Nanobody substitutions against an Asp23/Gls24 family envelope stress response protein

Target, from Bacillaceae (possibly one domain of the protein): MKNSRKIMPPHYREVCRAVCAIVHANLDEDRFFQPSRAWKRSSFFSARGFSFSDHGVIVGIEQDLLNVKIYATALTGDFPLYQTAFLLQERIAEEIRLLTSIFPNKIDIVITSVRTMQKKTQ

Starting nanobody (VHH): QLQLVESGGGLVQAGGSLRLSCTASGSVFRMGWFRQGPGKEREFVAFIYKKYGSIYYVDSVKGRFTISRDNAKNTLYLQMNSLKSEDTAVYYCAARESSYTVTTYWGKGTRVTVSS

The two are predicted to dock like this:
């Protein structure tokens, strides 16, 4: 039996900060995406819930649903960006489930820019 | 296949301490500790990421447990202090080999029993 942990209102801030940290840790280990420097906070989570944002990552809880939006710069060469984005989404979702017992409702990656050069060798 | 071997479990009185170790057979991205108490589902305890060393704990162990990693020995540690009877569980080491995979590898577990 699969159960997502219910998030009680006093814990919204702590949960969102923890989820945001998990997302950033996975982005920092990823070679294809990084948080966008030219992001703007969306009002997507504003009226009926709690949200927390940090450097291109927005985590929010609305109607007990955990949502993540990532504004990212793609660091690309000769590889399919949408396949690497889907893998990143799956990885982050599994890490959130494993580490918090919360099943995220959705994880969106918004690619705001693309760079064709790597800054450092592998 | 990545293999994980835990050690350090045992019987200890409440208020006591134990140190668990987990050695990985190959390169790992993220390592963590989980536990399964009698009649309970397996739950997260603590994890650490390789690159940043970012560390997270479940609320019930904060301030009492310390996770650490020796990258040279490819070994994960869990220092457990101020042990309580509710900490009684089989403790599992878990690791992910690469940032590009969702596969989690699990050890066989090491048993910790905290008596009152």
């Amino acid at each position: 039996m699969k159960n997502s942990r219910k998030i009680m209102p006093p814990h919204y801030r702590e949960v969102c900060r923890a989820v945001c940290a998990i997302v950033h840790a996975n982005l920092d280990e990823d070679r294809f995406f990084q948080p966008s420097r030219a992001w703007k906070r969306s009002s997507f989570f504003s009226a009926r819930g709690f949200s927390f944002s940090d450097h291109g990552v927005i985590v929010g809880i609305e109607q007990d649903l955990l949502n993540v939006k990532i504004y990212a710069t793609a660091l690309t060469g000769d590889f399919p960006l949408y396949q690497t984005a889907f893998l990143l989404q799956e990885r982050i979702a599994e890490e959130i489930r494993l580490l918090t017992s919360i099943f995220p409702n959705k994880i969106d990656i918004v690619i705001t820019s693309v760079r064709t050069m790597q800054k450092k060798t592998q | 296949q990545l293999q994980l071997v835990e050690s350090g479990g045992g019987l200890v009185q409440a208020g006591g301490s134990l140190r668990l170790s987990c050695t990985a057979s190959g390169s790992v991205f993220r390592m963590g500790w989980f536990r399964q108490g009698p009649g309970k589902e397996r739950e997260f305890v603590a994890f650490i990421y390789k690159k940043y060393g970012s560390i997270y704990y479940v609320d019930s162990v904060k301030g009492r447990f310390t996770i650490s990693r020796d990258n040279a020995k490819n070994t994960l540690y869990l220092q457990m202090n101020s042990l309580k009877s509710e900490d009684t569980a089989v403790y599992y080491c878990a690791a992910r080999e690469s940032s590009y995979t969702v596969t989690t590898y699990w050890g066989k577990g090491t048993r910790v029993t905290v008596s009152s």

The site on the target spans two helical stretches. One carries Glu14, Ala21, Ile22, Ala25, Asn26, Asp28 and Glu29, and the other Glu90, Arg91, Glu94, Glu95, Leu98 and Leu99. Loop residues Lys2, Asp30, Arg31 and Phe32 complete a surface that mixes acidic side chains with nonpolar patches.

All structures and binding outcomes here come from computation, and none has been measured. Residues are numbered sequentially along each chain, without an antibody numbering scheme. Every substitution is in the nanobody, whose three binding loops are CDR1, CDR2 and CDR3. Each mutant is built on and compared with the working design, the best sequence up to that point. At first this is the starting nanobody, which cannot be placed on the target with confidence.

1. Y100T replaces a large aromatic side chain in CDR3 with a small, branched alcohol. Without a dependable starting pose, the partners of Tyr100 are unknown. Predicted affinity decreases. The mutant has no dependable pose either, so the idea that position 100 needs more bulk than threonine offers rests on chemistry alone.

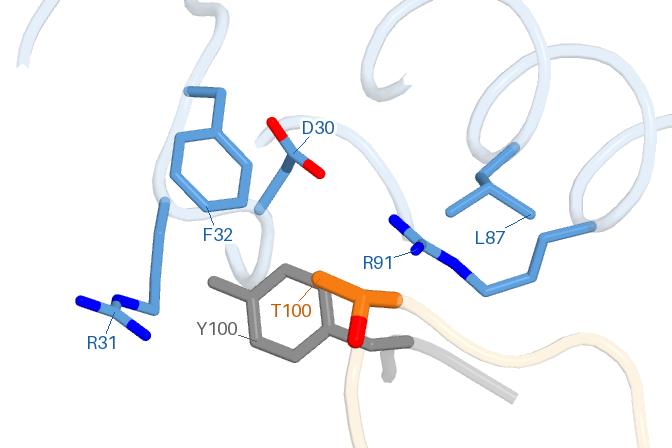
Y100T near target Asp30, Arg31, Phe32 and Arg91, with the old side chain in gray, the new one in orange and target residues in blue. Here and below, any dashes link polar atoms that lie close in one sampled model; the discussion ignores those that don't recur across predictions.

2. R30V, Y52N and S99R remove a positive charge from CDR1, take a ring out of CDR2 and add a positive charge to CDR3. None of the old residues has assignable contacts. Computed binding goes down. Placement remains uncertain, and the cost cannot be divided among the three substitutions.

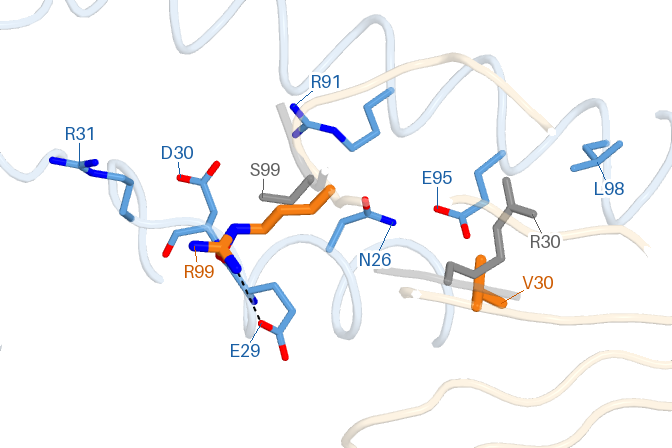
S99R and R30V, shown with target Asn26, Glu29, Arg91 and Glu95.

3. Y49W exchanges a phenol in CDR2 for the larger indole ring. What Tyr49 touches in the starting nanobody is unresolved. Predicted affinity is about the same, and the substitution is not kept. No reliable pose emerges, so there are no contacts to explain why the two aromatic residues fare alike.

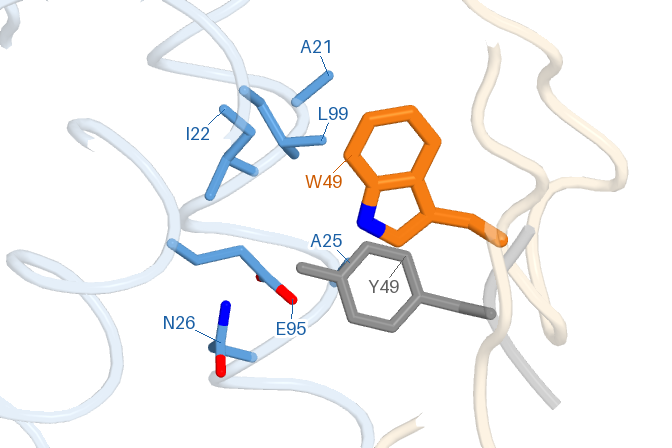
Y49W, shown with target Ile22, Ala25, Asn26 and Glu95.

4. F29N and R30N in CDR1, with R96Q in CDR3, put neutral amides in place of a phenyl ring and two arginines, all with undetermined partners. The combination is expected to reduce affinity. Its binding geometry is also uncertain. Giving up positive charge could be costly against an acidic site, although the lost ring may matter as much.

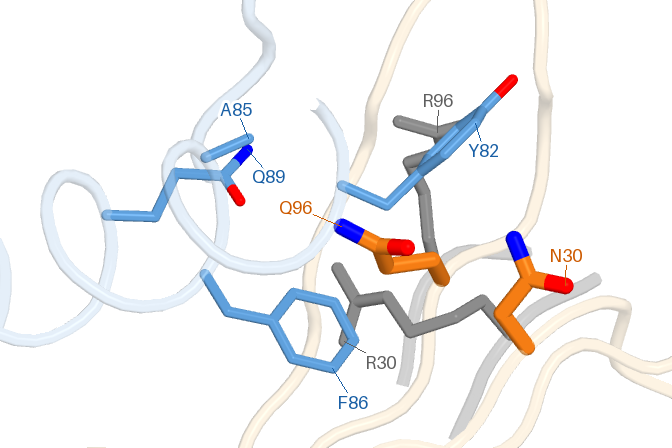
R96Q and R30N near target Tyr82, Ala85, Phe86 and Gln89, with the old binder laid onto the mutant's pose.

5. F47D and S99D introduce carboxylates at the start of CDR2 and within CDR3. Neither Phe47 nor Ser99 has known contacts in the working design. Computed binding goes down, again without a trustworthy pose. Repulsion from the acidic site is one possible cause, and placing a charge at a formerly nonpolar position is another.

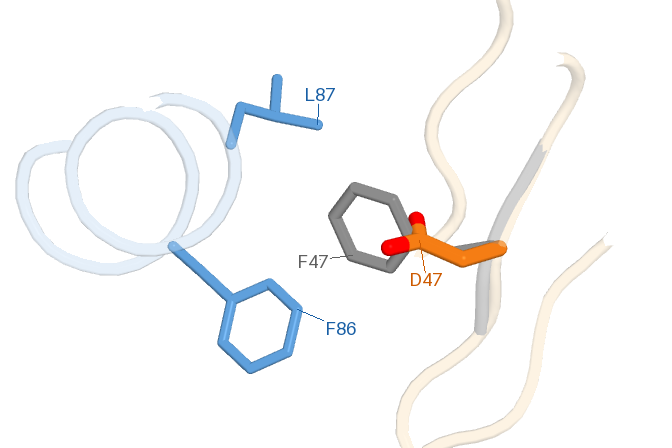
F47D near target Phe86 and Leu87, with the old binder laid onto the mutant's pose.

6. Y56W enlarges the ring at the far end of CDR2, while S99A removes a hydroxyl from CDR3 and Y100M trades the neighbouring ring for a flexible thioether. The old residues have no established partners. Predicted affinity increases greatly, and this mutant becomes the working design.

A well-defined pose now appears. Trp56 lies against target Glu14, Val15 and Ala18. Ala99 meets target Glu29 and makes a backbone hydrogen bond to target Arg91, while Met100 settles among target Asp30, Arg31, Phe32 and Arg91. The nanobody plausibly gains nonpolar footholds on both a helix and a loop, but this comparison does not single out any one substitution.

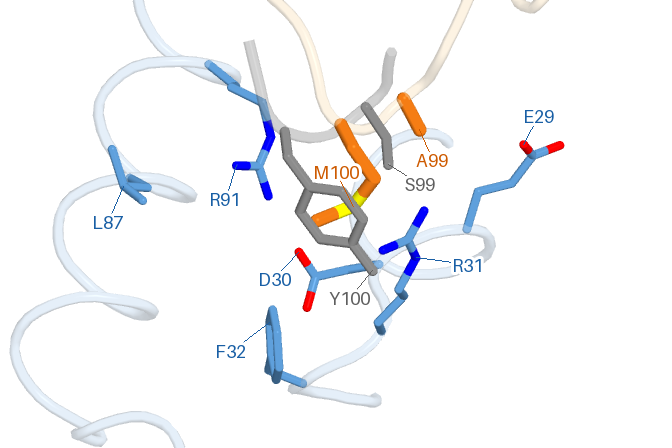
Y100M and S99A, shown with target Glu29, Asp30, Arg31, Phe32 and Arg91.

7. F29E puts an acid in CDR1, and W56H makes the ring at the end of CDR2 smaller and more polar. Phe29 rests on target Ala25, Asn26 and Glu29, and Trp56 covers target Glu14, Val15 and Ala18. Computed binding goes down sharply. The pose is no longer reliable. Both changes remove nonpolar surface, and the new glutamate would sit near target Glu29, so lost packing and repulsion may each contribute.

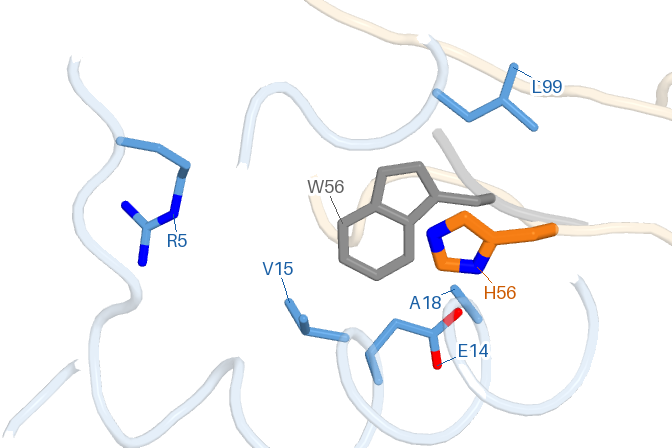
W56H, shown with target Glu14, Val15 and Ala18.

8. F47V and W56Y shrink the side chains at either end of CDR2, returning position 56 to tyrosine. Phe47 contacts target Ile22 and Leu99, while Trp56 contacts target Glu14, Val15 and Ala18. The pair is expected to enhance affinity by a large margin, and both substitutions pass into the working design.

Val47 keeps the contact with target Leu99, and Tyr56 sits over target Ala18 and Ala21. Elsewhere, Lys51 gains a hydrogen bond to the backbone of target Asp28, Tyr52 comes to rest on that same residue, and Met100 stops packing against target Arg91. The smaller side chains may let CDR2 seat more closely along the helix.

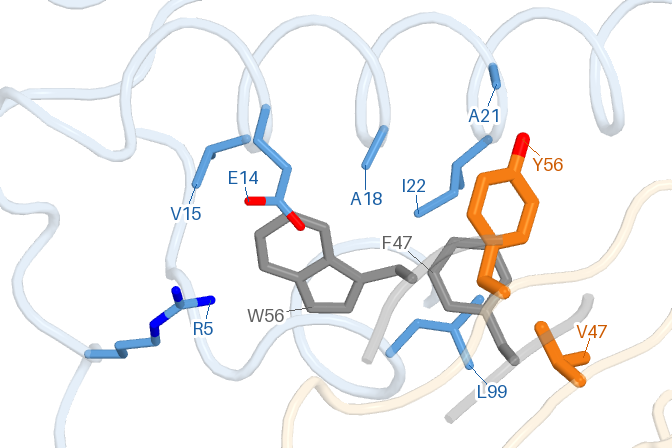
W56Y and F47V, shown with target Glu14, Ala18, Ala21, Ile22 and Leu99.

9. Y49P changes CDR2, while R96M and M100Q change CDR3. Tyr49 lies on target Ala25 and hydrogen-bonds to target Glu95. Arg96 forms a salt bridge with target Glu95 and a hydrogen bond with target Asn26, close to the like charge of target Arg91. Met100 rests on the target loop from Asp30 to Phe32, with a backbone hydrogen bond to target Arg91. Predicted affinity decreases steeply, and the complex loses its defined arrangement. Removing two partners of target Glu95 is a likely cause, though proline may also distort CDR2 and glutamine may suit the target loop poorly.

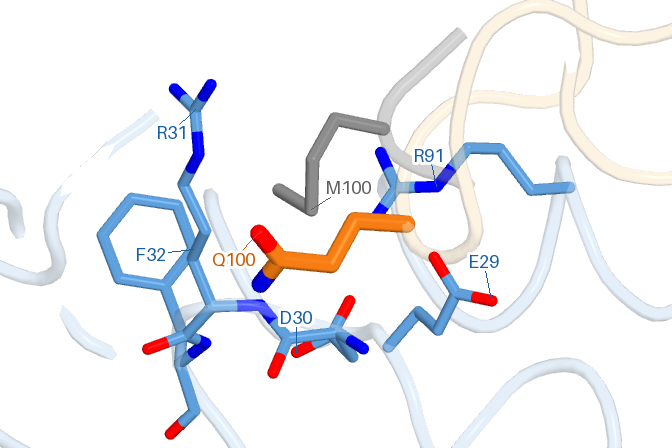
M100Q near target Asp30, Arg31, Phe32 and Arg91, with the mutant laid onto the working design's pose.

10. V47F restores the starting phenylalanine at the base of CDR2, where Val47 touches target Leu99. Computed binding goes down a long way, and no dependable pose remains. This single substitution shows that valine is strongly preferred when position 56 is tyrosine, perhaps because a ring crowds the closer seating of CDR2. Phe47 does allow a defined pose alongside Trp56 in mutant 6, so the two positions appear to depend on each other.

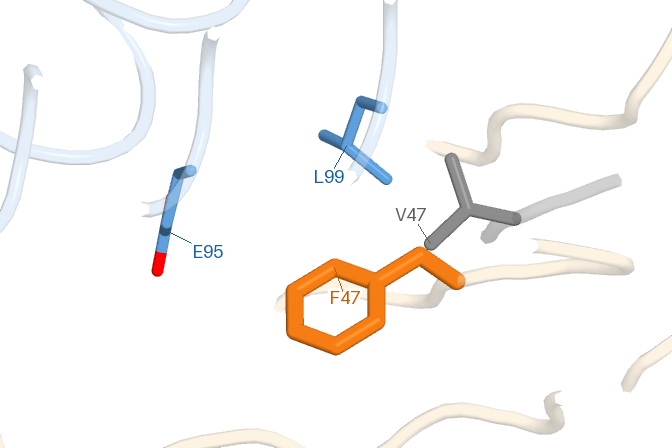
V47F, shown with target Glu95 and Leu99.

11. F29M, Y49N and Y52N take three aromatic rings out of CDR1 and CDR2. Phe29 currently meets target Asn26 and Glu29, Tyr49 engages target Ala25 and Glu95, and Tyr52 leans on target Asp28. The set is expected to reduce affinity greatly. The mutant cannot be placed reliably. Asparagine is probably too short to reproduce the hydrogen bond of Tyr49, but that loss cannot be separated from the loss of the other rings.

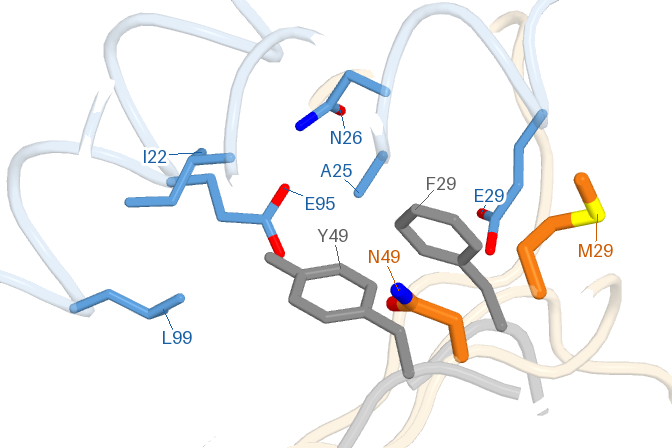
Y49N and F29M, shown with target Ala25, Asn26, Glu29 and Glu95.

12. V47K and Y52N make the CDR2 region more polar, and M100L puts a branched side chain in CDR3. Val47 touches target Leu99, Tyr52 touches target Asp28, and Met100 lies along target Asp30, Arg31 and Phe32. Predicted affinity decreases substantially, leaving no clear pose from which to read contacts. A lysine facing leucine is an obvious chemical mismatch, although the other two substitutions may share the cost.

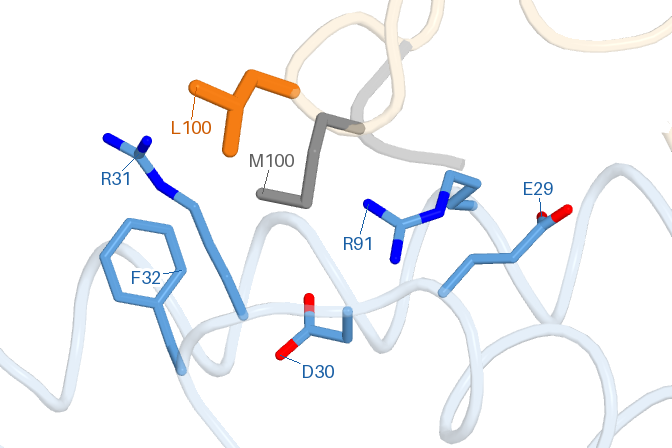
M100L, shown with target Asp30, Arg31, Phe32 and Arg91.

13. R30K keeps a positive charge in CDR1, while R96D and T101D add two acids to CDR3. Arg30 and Arg96 both form salt bridges with target Glu95, and Thr101 only grazes target Arg91. Computed binding goes down severely, and the placement becomes uncertain. Charge reversal at position 96 would turn attraction to target Glu95 into repulsion. This is a reasonable explanation, but no mutant tests it alone.

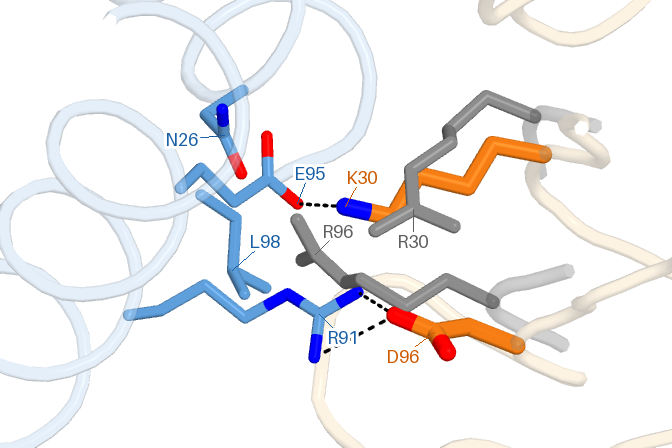
R96D and R30K, shown with target Asn26, Arg91, Glu95 and Leu98.

14. M100Y returns this CDR3 position to its starting tyrosine. Met100 contacts target Asp30, Arg31 and Phe32 and has a backbone hydrogen bond to target Arg91. Predicted affinity decreases, so methionine stays.

The pose is still defined, but Tyr100 reaches only target Phe32. Arg96 loses its hydrogen bond to target Asn26 and moves away from target Arg91. New contacts appear without making up the difference: Tyr49 packs against target Glu95, Val102 meets target Glu90, and Lys51 makes a backbone hydrogen bond to target Glu29. Flexible methionine probably follows the contour of the target loop better than a rigid ring.

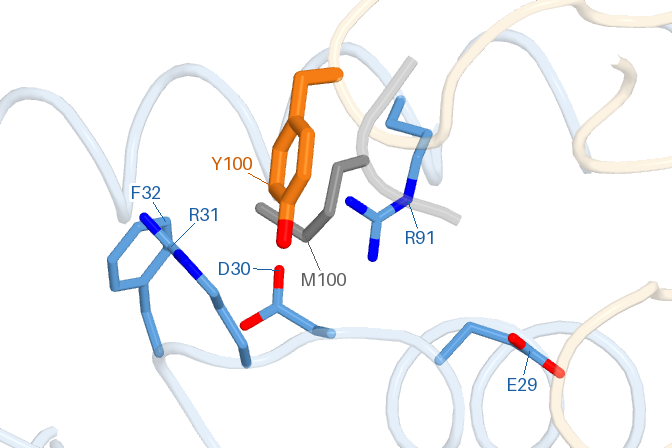
M100Y, shown with target Glu29, Asp30, Arg31, Phe32 and Arg91.

15. Y49L removes a ring and its hydroxyl from CDR2, and V102T swaps a methyl group for a hydroxyl in CDR3. Tyr49 spans target Ala25 and Glu95, while Val102 sits against target Arg91 and Glu94. Together they are expected to reduce affinity sharply. No reliable pose is found. Leucine cannot supply the side-chain hydrogen bond to target Glu95, and threonine may be less suited to the aliphatic stems of the charged target residues, so either could be responsible.

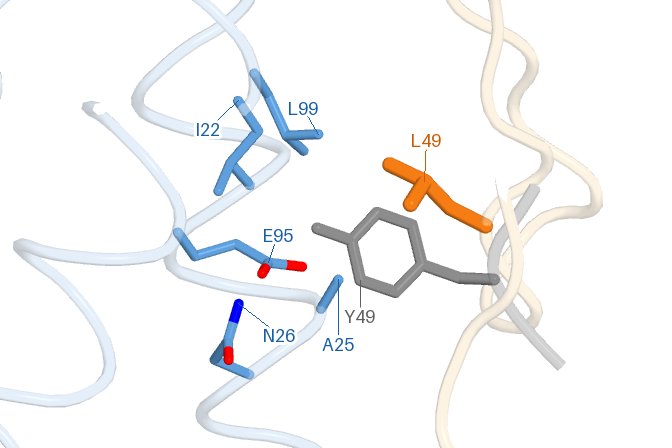
Y49L near target Ile22, Ala25, Asn26 and Glu95, with the mutant laid onto the working design's pose.

16. R30E reverses a charge in CDR1, where Arg30 makes a salt bridge with target Glu95. Computed binding goes down steeply, and the nanobody no longer has a defined position on the target. Here the effect belongs to one substitution. The likely reason is that an attractive ion pair gives way to two carboxylates facing each other.

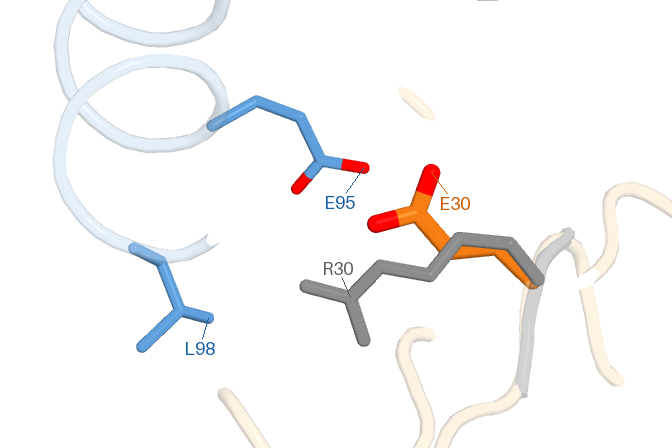
R30E near target Glu95 and Leu98, with the mutant laid onto the working design's pose.

17. Y56L replaces the ring at the end of CDR2, and R96Q and V102Q put amides in CDR3. Tyr56 covers target Ala18 and Ala21, Arg96 bonds to target Asn26 and Glu95, and Val102 contacts target Arg91 and Glu94. Predicted affinity decreases greatly, with no trustworthy pose. Glutamine cannot form the salt bridge, and packing may suffer on both helices at once, but the individual contributions are unresolved.

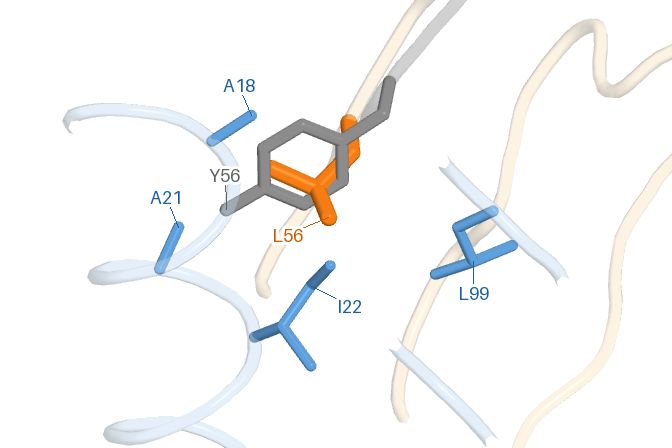
Y56L, shown with target Ala18, Ala21, Ile22 and Leu99.

18. K50V replaces a long, charged side chain in CDR2 with a short, branched, nonpolar one. Lys50 has no persistent contact with the target. Computed binding goes up, and Val50 joins the working design.

Valine makes no lasting target contact either. Arg30 adds packing against target Glu95 to its salt bridge, while Lys51 loses its hydrogen bond to the backbone of target Asp28. These shifts do not clearly explain the gain. An indirect effect on the shape or stiffness of CDR2 is possible.

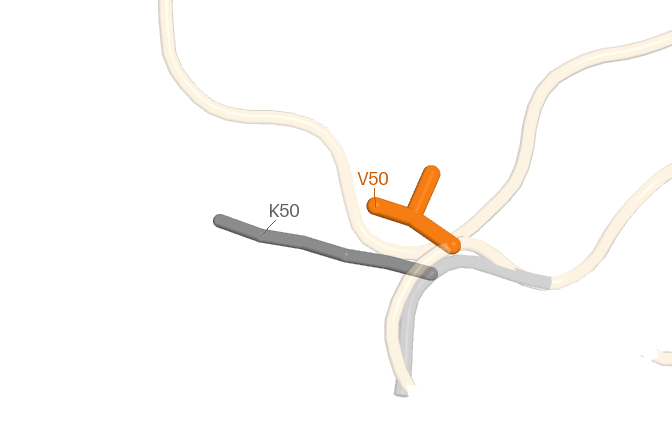
K50V, with no target residue near enough to be drawn.

19. F29R adds a positive charge to CDR1, and T101D adds a negative one to CDR3. Phe29 lies over target Ala25, Asn26 and Glu29, whereas Thr101 just brushes target Arg91. The pair is expected to reduce affinity greatly, and neither substitution is kept.

Arg29 makes only glancing contact with target Glu29, and Asp101 finds no steady partner. Arg30 gains a salt bridge to target Glu29, Tyr49 packs against target Glu95, and Tyr52 hydrogen-bonds to target Asp28. Meanwhile, Lys51 leaves target Glu29, and Arg96 loses both its hydrogen bond to target Asn26 and its proximity to target Arg91. The new contacts seem a poor exchange for the packing of Phe29, although Asp101 may carry its own cost.

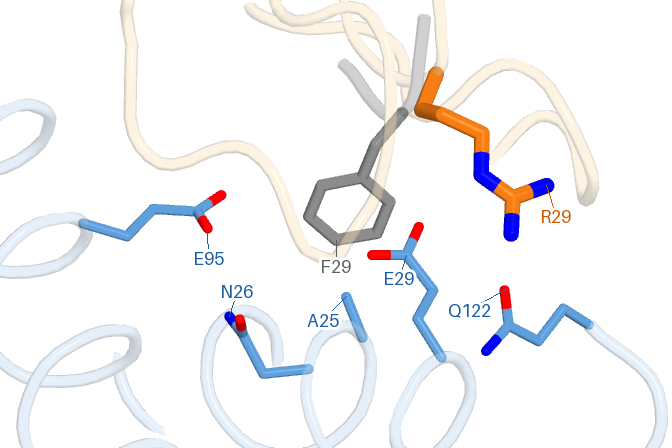
F29R, shown with target Ala25, Asn26, Glu29 and Glu95.

The best design in the series is mutant 18: QLQLVESGGGLVQAGGSLRLSCTASGSVFRMGWFRQGPGKEREFVAVIYVKYGSIYYVDSVKGRFTISRDNAKNTLYLQMNSLKSEDTAVYYCAARESAMTVTTYWGKGTRVTVSS

It differs from the start by F47V, K50V, S99A and Y100M. Its predicted affinity is far higher, and its interface is modelled with confidence.

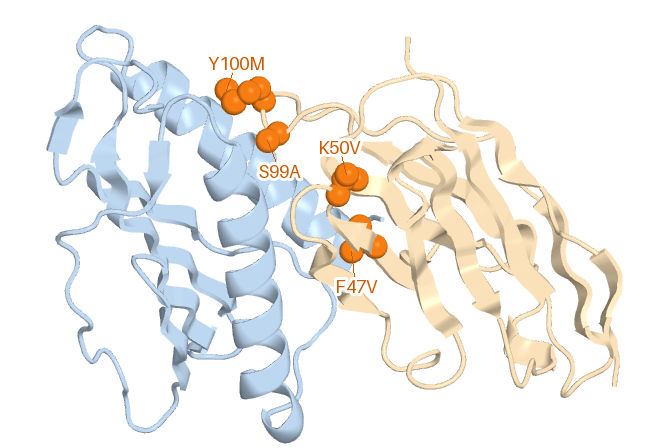
The whole final complex, with the target in pale blue, the nanobody in pale orange and the side chains that differ from the start as orange spheres.

The predictions favor a binder that surrounds target Glu95 with positive charge and hydrogen-bond donors. Nanobody Arg30 and Arg96 supply salt bridges, Tyr49 supplies a hydrogen bond, and Arg96 also reaches target Asn26. Position 30 has direct support from a single substitution, while the case for 49 and 96 rests mainly on contacts and combined changes. Around this polar centre, aromatic Phe29, Tyr49 and Tyr56 cover the helix bearing target Ala21 and Ala25.

Elsewhere the predictions favor compact or flexible nonpolar side chains. Valine at 47 suits target Leu99 when position 56 is tyrosine, and methionine at 100 suits the target loop from Asp30 to Phe32. Valine is also preferred to lysine at 50, apparently indirectly. Ala99 and Val102 fit beside target Arg91, though neither is tested alone. The modelled interface also includes positions that are never varied: Phe34, Thr104 and Trp106 on target Leu98, Phe44 on target Leu99, Lys51 on target Glu29, and Lys62 paired with target Glu14.

The clearest things to avoid, on these predictions, are an acid at 30, phenylalanine at 47 together with Tyr56, and tyrosine or threonine at 100. Combined substitutions also argue, less directly, against a charge at 29 or 47, an acid at 101, a polar residue at 102, and loss of the ring at 49 or the arginine at 96.